An arginine in a strand near the end of this target is the site's most distinctive feature: a long, positively charged side chain with several heavy-chain residues of an antibody gathered around it. The target is dihydroorotate dehydrogenase from Paremcibacter congregatus, and the binder is an antibody Fv, a heavy and a light variable domain. Structures and binding verdicts alike were computed from modelled interfaces, not measured.

Target sequence: MPDREEYDRLVYKIIPTCDWEAACVAGVYTGSADDQRDGYIHFSTREQVRGTLARHFAGQDNLLLLAVVANDLDSSALKYETSRRGEKFPHLYGNLFPSAVEARYMIHLTEAGEHSVEF
Starting binder, heavy and light chains: VH: EVQLVESGGGLVQPGGSLRLSCAASGFTVSFYDMSWVRQAPGKGLEWVATILPGGSETYYLDSVKGRFTISRDSSKNTLYLQMNSLRAEDTAVYYCAPGEFMSEDYWGQGTLVTVSS VL: DIQMTQSPSSLSASVGDRVTITCKASQNIDFKLAWYQQKPGKAPKTLIYLADILETGVPSRFSGSGSGTDFTLTISSLQPEDFATYFCLQSLDYTRTFGQGTKVEIK

The predicted pose of the binder on its target:
Amino acid sequence: MPDREEYDRLVYKIIPTCDWEAACVAGVYTGSADDQRDGYIHFSTREQVRGTLARHFAGQDNLLLLAVVANDLDSSALKYETSRRGEKFPHLYGNLFPSAVEARYMIHLTEAGEHSVEF
Amino acid sequence: EVQLVESGGGLVQPGGSLRLSCAASGFTVSFYDMSWVRQAPGKGLEWVATILPGGSETYYLDSVKGRFTISRDSSKNTLYLQMNSLRAEDTAVYYCAPGEFMSEDYWGQGTLVTVSS
Amino acid sequence: DIQMTQSPSSLSASVGDRVTITCKASQNIDFKLAWYQQKPGKAPKTLIYLADILETGVPSRFSGSGSGTDFTLTISSLQPEDFATYFCLQSLDYTRTFGQGTKVEIK
Repeated sequence: MPDREEYDRLVYKIIPTCDWEAACVAGVYTGSADDQRDGYIHFSTREQVRGTLARHFAGQDNLLLLAVVANDLDSSALKYETSRRGEKFPHLYGNLFPSAVEARYMIHLTEAGEHSVEF
Repeated sequence: EVQLVESGGGLVQPGGSLRLSCAASGFTVSFYDMSWVRQAPGKGLEWVATILPGGSETYYLDSVKGRFTISRDSSKNTLYLQMNSLRAEDTAVYYCAPGEFMSEDYWGQGTLVTVSS
Repeated sequence: DIQMTQSPSSLSASVGDRVTITCKASQNIDFKLAWYQQKPGKAPKTLIYLADILETGVPSRFSGSGSGTDFTLTISSLQPEDFATYFCLQSLDYTRTFGQGTKVEIK
């Protein structure tokens, strides 16, 4: 389990708009290809969002940032675990349901090719 | 730009029916929680109904349950409120709004329903 | 049913005053509370959601705080355009409940 003394109240998912729309039609999001390969859905803390965008989504447009209330997720399924870079990230061992998303934000590409989002 | 435009209000007798529409542009209603909220003249805000993404789950204020039906038509990008067995206490301005929070505020201007004999 | 009780029901204040409005929930709603502003003849406008997140375009003089059952909206320096009625809303589950509203009048 992650060794955190306080959990974040919100965890964040960066997702292509079309993938989230498909999840809404299906009534469930089972994760990206990377999530499915790793066996859990990758989330970010608020502070980790920009790093994740830069590292894994460089140059991609049509993205959403989803805000999920951590207390709405199964507490036994949400774990803060060390990544390959040594930083702990929230991982959901389970599915994400559209009803758990409390806010969403459009992520824009700037002319400089960086992501811009106000959250 | 996101816009929500409510219509279908009017004067109706008790026991009558009305169907309210909320036409949306700038986003797809079927992918959001969508709600109806009403405000009786001189009164506060009252939540009426919510429909979830995917359309399988709906929720209602107790006093309207069984009389009102929230729905949407994806092909017209329109949210609906079917109101049956109308009562005087249903008199209000009806607003549609997303039931979840977004980076911009999206409320329509409302449509007036008057139930009077 | 989750009841939301706002205090006060109304208040009068001068431009530049600090204004505080409270909202109490009848049970723990975590931080799932929003604040709305409504000016006469207009649709409501979202100010704050998830207890303390400021909606885009809302002036920084507005702030929210609290969790659980006790929540506060603060206007740090009241402006003439802040004359309005303010409502809280709980969104713990799929049924929602507004507070009864607080009317703010400028002296």

Residues are counted sequentially along each chain, not by an antibody numbering scheme. Binder residues are marked heavy or light; the others belong to the target.

The arginine is Arg104. In the starting model, heavy Tyr32 lay against it, heavy Glu100 formed a salt bridge with it, and the backbones of heavy Phe31 and heavy Phe101 hydrogen-bonded to it. Heavy Phe31 and heavy Pro53 also met the helix holding Glu21 and Cys24. The light chain covered the other side: light Asp52 paired with Arg9, light Lys32 with Asp72 and Glu102, and light Leu50 sat on Leu10. Each mutant below is compared with the running best, which at first is this starting design.

Mutant 1: heavy Pro53→His and light Asp30→Ile

Heavy Pro53, in CDR-H2, rested on Cys24 in a target helix. Light Asp30, in CDR-L1, hydrogen-bonded to Asn71.

The interaction made by the heavy Pro53→His, light Asp30→Ile variant was predicted to lose a great deal of strength against the running best. The model gave no trustworthy placement for either new residue, so there were no new contacts to read. One likely factor is that isoleucine's side chain cannot hydrogen-bond to Asn71, though the histidine's share is unknown. Neither edit was kept.

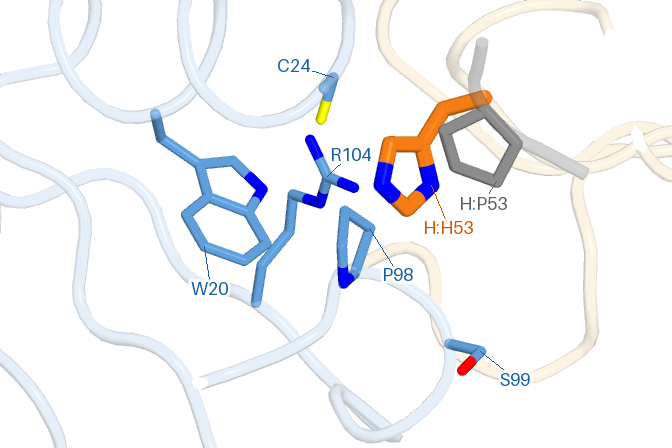
Heavy Pro53→His near target residues Trp20, Cys24, Pro98, Ser99 and Arg104, with the old side chain gray, the new one orange and the target blue. Throughout, dashed lines are the polar contacts of just the one model drawn; the text follows the consensus of the predictions, so the two can differ.

Mutant 2: heavy Gly54→Phe and light Ile53→Tyr

Heavy Gly54, next along CDR-H2, only grazed Cys24. Light Ile53, in CDR-L2, made similarly slight contact with Arg9 and Leu10.

Heavy Gly54→Phe with light Ile53→Tyr in the binder: predicted to weaken binding to the target, and by a large margin. Again the modelled complex was too uncertain to show what the new side chains touched. Both edits put a bulky ring where a smaller residue had been, so crowding is a reasonable guess. The running best stayed as it was.

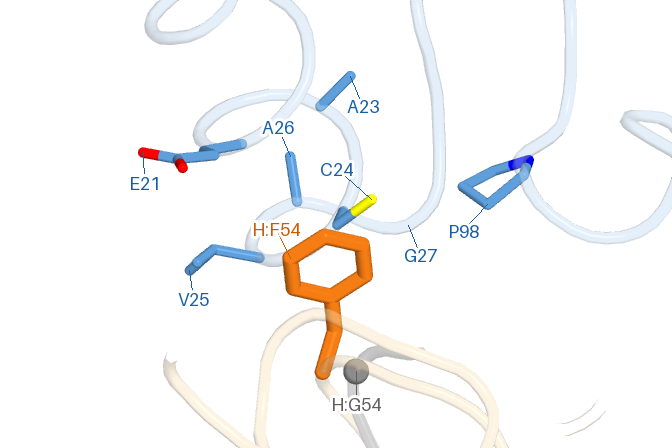
Heavy Gly54→Phe beside target residues Glu21, Ala23, Cys24, Val25, Ala26, Gly27 and Pro98.

Mutant 3: light Asp52→Glu and light Ile53→Pro

Both edits fell in CDR-L2. Light Asp52 held a salt bridge with Arg9, while light Ile53 lightly brushed Arg9 and Leu10.

The computed consequence of light Asp52→Glu with light Ile53→Pro was sharply weakened binding. No reliable pose emerged, so the fate of the salt bridge is unknown. Glutamate keeps the negative charge, so charge alone does not account for the drop; proline's rigidity may have disturbed the loop, but the pair cannot be separated. Both edits were dropped.

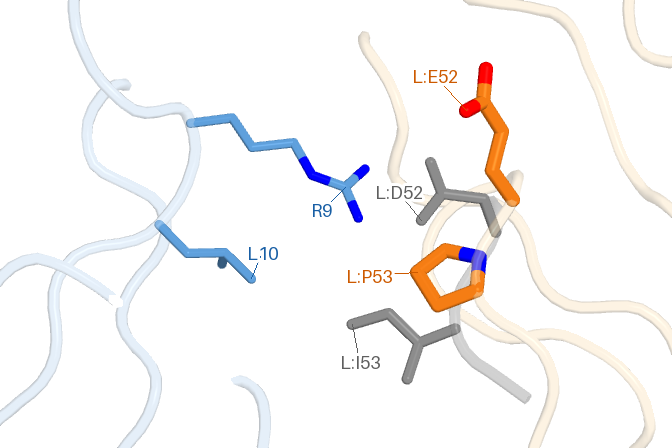
Light Asp52→Glu and light Ile53→Pro near target residues Arg9 and Leu10.

Mutant 4: heavy Ser103→Asn and light Asp30→Phe

Heavy Ser103, in CDR-H3, had slight contact with Arg104 and Tyr105. Light Asp30 was still bonded to Asn71.

I'd call heavy Ser103→Asn with light Asp30→Phe a loser for binding the target, on a prediction that fell far below the running best. The model could not settle where the new residues belonged. Like isoleucine before it, phenylalanine has no side-chain group to hydrogen-bond with Asn71, which may have contributed; the asparagine's effect remains hidden. Neither edit went forward.

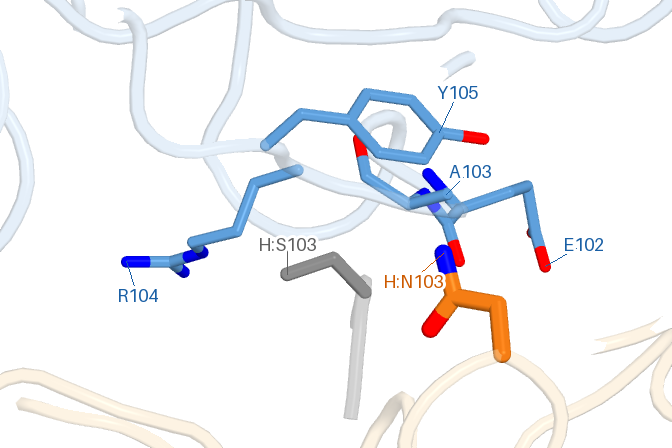
Heavy Ser103→Asn near target residues Glu102, Ala103, Arg104 and Tyr105.

Mutant 5: heavy Phe31→Tyr and heavy Tyr32→Asp

These neighbors sit in CDR-H1. Heavy Phe31 lay on Glu21, with its backbone hydrogen-bonded to Arg104. Heavy Tyr32 spread its side chain against Arg104.

With heavy Phe31→Tyr and heavy Tyr32→Asp, binding came out far weaker than for the running best, according to the prediction. An acid facing an arginine sounds attractive, yet no dependable contact was modelled. Aspartate is small and lacks the aromatic ring that had covered Arg104, a plausible cause of the loss. The running best was unchanged.

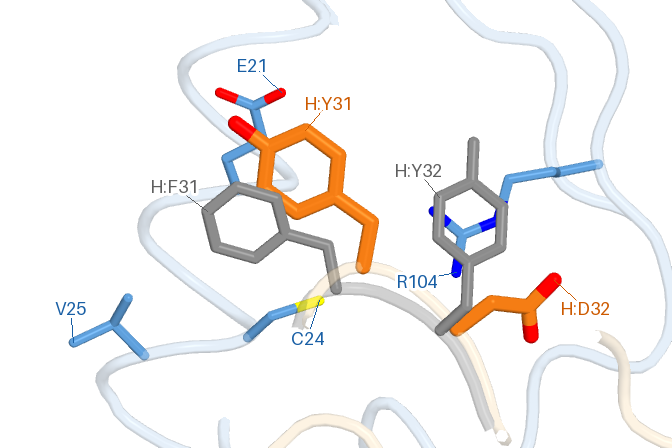
Heavy Phe31→Tyr and heavy Tyr32→Asp near target residues Glu21, Cys24, Val25 and Arg104.

Mutant 6: heavy Met102→Gln and light Tyr94→Arg

Heavy Met102, in CDR-H3, touched Arg104 only lightly. Light Tyr94, in CDR-L3, rested on Ser99, in a target helix.

The verdict on heavy Met102→Gln with light Tyr94→Arg was improved binding, as predicted, and both edits were carried into the new running best. The side chain of light Arg94 now hydrogen-bonded to the backbone of Ser99, while heavy Gln102 made slight contact with Ala103 and Arg104. Elsewhere, heavy Phe31 shifted toward Thr17 and Trp20, giving up its bond to Arg104; heavy Glu100 lost its salt bridge with Arg104, and heavy Phe101 its backbone bond to Glu102. Arginine's long polar side chain probably suited Ser99, but the gain belongs to the pair.

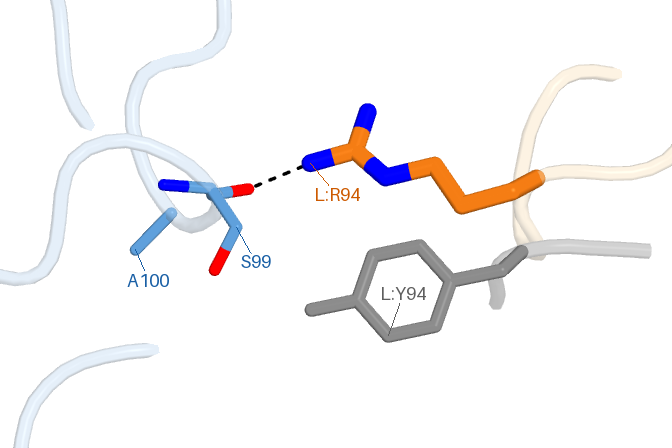
Light Tyr94→Arg near target residues Ser99 and Ala100.

Mutant 7: heavy Asp33→Asn and heavy Pro53→Val

In the new running best, heavy Asp33, in CDR-H1, formed a salt bridge with Arg104. Heavy Pro53 still rested on Cys24.

The interaction made by the heavy Asp33→Asn, heavy Pro53→Val variant was predicted to gain strength over the running best. Both edits were kept, joining the earlier two. Heavy Asn33 now lay on Ser99, its side chain hydrogen-bonded to that residue's backbone, and heavy Val53 reached Pro98 and Ser99 as well as Cys24. Heavy Phe31 left Thr17 and Trp20, touched Cys24 and recovered its backbone bond to Arg104; heavy Phe101 recovered its bond to Glu102. Valine's nonpolar side chain likely suited this patch, though the two edits were not tested apart.

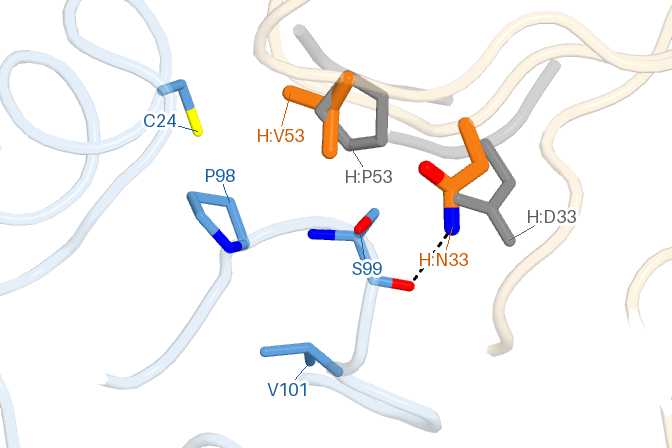
Heavy Asp33→Asn and heavy Pro53→Val near target residues Cys24, Pro98, Ser99 and Val101, with the old binder laid onto the new pose.

Mutant 8: heavy Tyr32→Asp and heavy Glu100→Tyr

Heavy Tyr32 still covered Arg104. Heavy Glu100, in CDR-H3, now lay against Glu102 instead of pairing with Arg104.

Heavy Tyr32→Asp with heavy Glu100→Tyr in the binder: predicted to weaken binding to the target severely. With no convincing pose, the new contacts remain unknown. Replacing an acid beside Glu102 might have seemed helpful, but any such benefit did not show. Losing the aromatic ring at heavy 32 is again a likely contributor. Both edits were discarded.

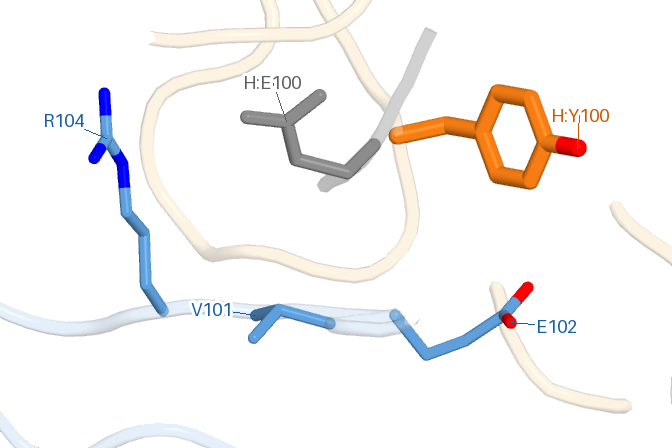
Heavy Glu100→Tyr near target residues Val101, Glu102 and Arg104.

Mutant 9: heavy Tyr32→Trp and light Leu50→Phe

Heavy Tyr32 kept its place on Arg104. Light Leu50, in CDR-L2, sat on Leu10 while its backbone hydrogen-bonded to Arg9.

The predicted consequence of heavy Tyr32→Trp with light Leu50→Phe was much weaker binding. The model left both rings without a credible position. Both replacements are nonpolar or aromatic, so lost greasiness is an unlikely explanation; their extra size may have been too much for the space. The running best held.

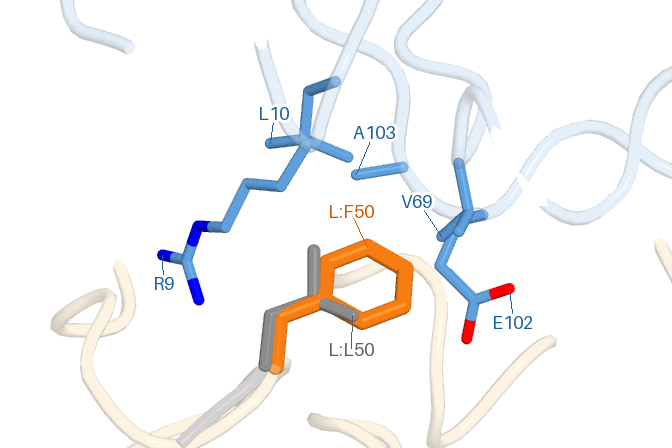
Light Leu50→Phe near target residues Arg9, Leu10, Val69, Glu102 and Ala103.

Mutant 10: heavy Phe31→Leu and light Lys32→Leu

Heavy Phe31 touched Glu21 and Cys24, with its backbone bonded to Arg104. Light Lys32, in CDR-L1, lay on Val69 and formed a salt bridge with Asp72.

I'd call heavy Phe31→Leu with light Lys32→Leu a loser for binding the target, by a wide predicted margin. No firm contacts could be assigned to either leucine. At light 32, leucine has no charge with which to answer Asp72, a probable part of the loss. Neither edit was retained.

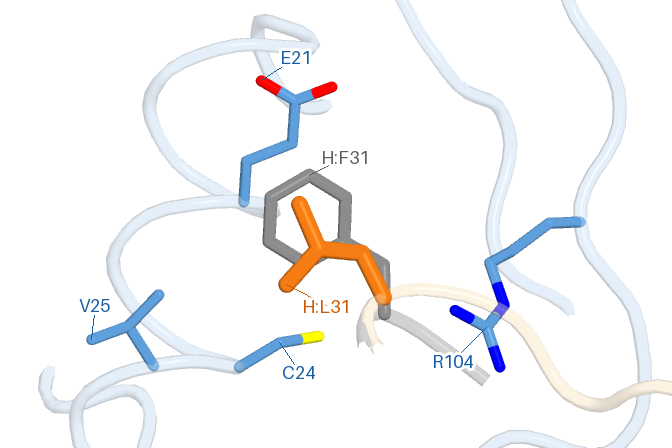
Heavy Phe31→Leu near target residues Glu21, Cys24, Val25 and Arg104.

Mutant 11: light Phe31→Trp and light Lys32→Asp

Both positions are in CDR-L1. Light Phe31 rested on Arg9 and Val69, beside light Lys32 with its salt bridge to Asp72.

With light Phe31→Trp and light Lys32→Asp, binding came out far weaker than for the running best, in the model's estimate. The interface was not resolved with any confidence. Light Asp32 would place a negative charge near the negative Asp72, so repulsion is a sensible inference; the tryptophan's part cannot be judged. The running best stood.

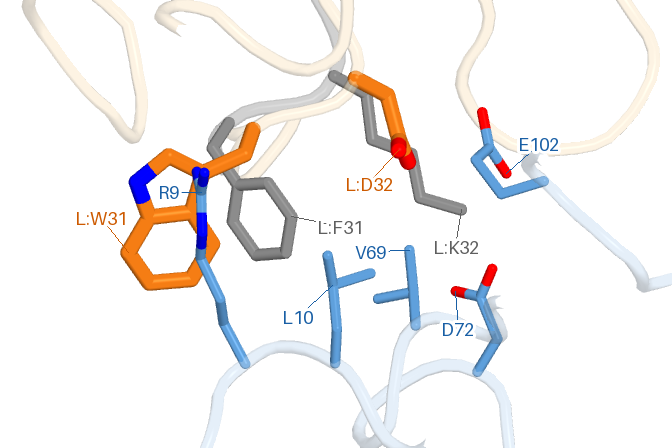
Light Phe31→Trp and light Lys32→Asp near target residues Arg9, Leu10, Val69, Asp72 and Glu102.

Mutant 12: heavy Phe101→Leu and light Leu50→Ser

Heavy Phe101, in CDR-H3, lay on Ala103 and made backbone-to-backbone hydrogen bonds with Glu102 and Arg104. Light Leu50 still covered Leu10.

The verdict on heavy Phe101→Leu with light Leu50→Ser was greatly reduced binding, again a prediction. Where the replacements would sit was left unsettled. Serine is smaller and more polar than leucine, so it probably offered Leu10 a poorer partner. Both edits were rejected.

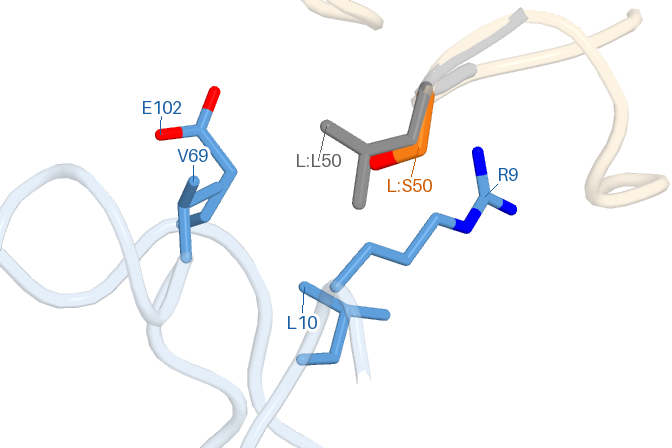
Light Leu50→Ser near target residues Arg9, Leu10, Val69 and Glu102.

Mutant 13: heavy Gly54→Asn and light Leu50→Met

Heavy Gly54 made slight contact with Cys24 and Gly27. Light Leu50 kept its contact with Leu10 and its backbone bond to Arg9.

The interaction made by the heavy Gly54→Asn, light Leu50→Met variant was predicted to lose much of its strength against the running best. The pose was too doubtful to interpret. Methionine is nonpolar like leucine, so polarity does not explain the result; a side chain at heavy 54, where glycine has none, may have crowded the helix. The running best remained in place.

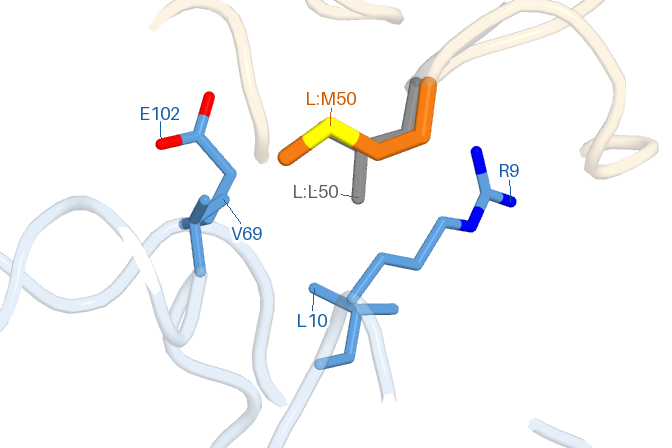
Light Leu50→Met near target residues Arg9, Leu10, Val69 and Glu102.

Mutant 14: heavy Tyr32→Leu and heavy Leu52→Ile

Heavy Tyr32 lay on Arg104, and heavy Leu52, in CDR-H2, on Ser99.

Heavy Tyr32→Leu with heavy Leu52→Ile in the binder: predicted to weaken binding to the target, plainly but not drastically. Here the contacts could be read. Heavy Leu32 only skimmed Arg104, while heavy Ile52 stayed on Ser99. Heavy Asn33 lost its contact and hydrogen bond with Ser99, and heavy Glu100 its contact with Glu102. Leucine's lack of an aromatic ring probably cost coverage of Arg104. Neither edit was adopted.

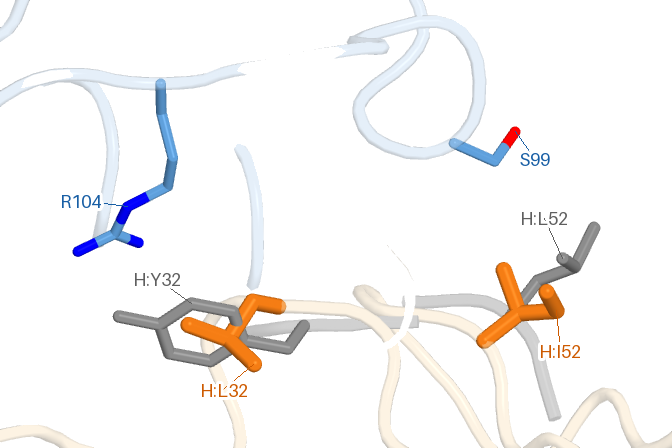
Heavy Tyr32→Leu and heavy Leu52→Ile near target residues Ser99 and Arg104.

The best design

The overall best was mutant 7, carrying heavy Asp33→Asn, heavy Pro53→Val, heavy Met102→Gln and light Tyr94→Arg. Its predicted binding was far stronger than the starting design's.

Final binder, heavy and light chains: VH: EVQLVESGGGLVQPGGSLRLSCAASGFTVSFYNMSWVRQAPGKGLEWVATILVGGSETYYLDSVKGRFTISRDSSKNTLYLQMNSLRAEDTAVYYCAPGEFQSEDYWGQGTLVTVSS VL: DIQMTQSPSSLSASVGDRVTITCKASQNIDFKLAWYQQKPGKAPKTLIYLADILETGVPSRFSGSGSGTDFTLTISSLQPEDFATYFCLQSLDRTRTFGQGTKVEIK

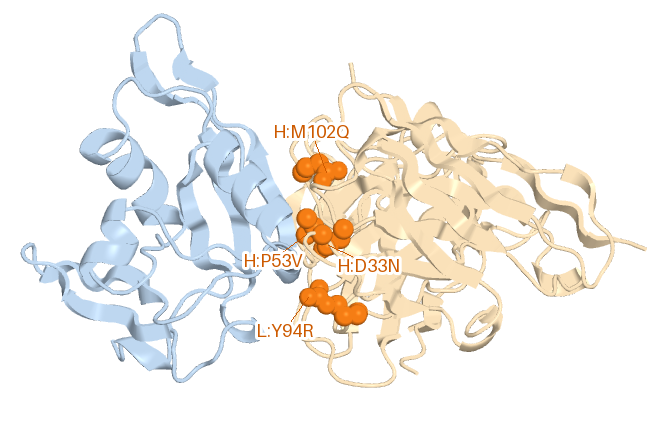
The whole final complex, with the target pale blue, the binder pale orange and the side chains that differ from the start as orange spheres.

What this target wants from a binder

The predictions favor an aromatic cover over Arg104, supplied by tyrosine at heavy 32. Aspartate, tryptophan and leucine there all came with losses, so neither a charge nor just any ring appears to substitute. Nearby, phenylalanine at heavy 31 and heavy 101 looks worth keeping.

Around Cys24, Pro98 and Ser99, they favor a compact nonpolar residue at heavy 53, small polar asparagine at heavy 33 and long polar arginine at light 94. Valine and asparagine arrived together, and arginine came with heavy Gln102, so their separate contributions are unknown. Glycine at heavy 54 seems best left alone: both larger replacements accompanied large losses.

On the light-chain side, the predictions favor a positive charge at light 32 to meet Asp72, aspartate at light 52 to meet Arg9, and leucine at light 50 against Leu10. Phenylalanine, serine and methionine at light 50 all fared badly, each beside another edit. Nonpolar replacements at light 30 also went with losses, although its bond to Asn71 is not among the final design's main contacts.

Most broadly, the predictions advise against bulk in tight places and against removing or reversing a charge that has a partner. Every failed mutant carried two edits, so these are cautions about positions, not proof against any single residue.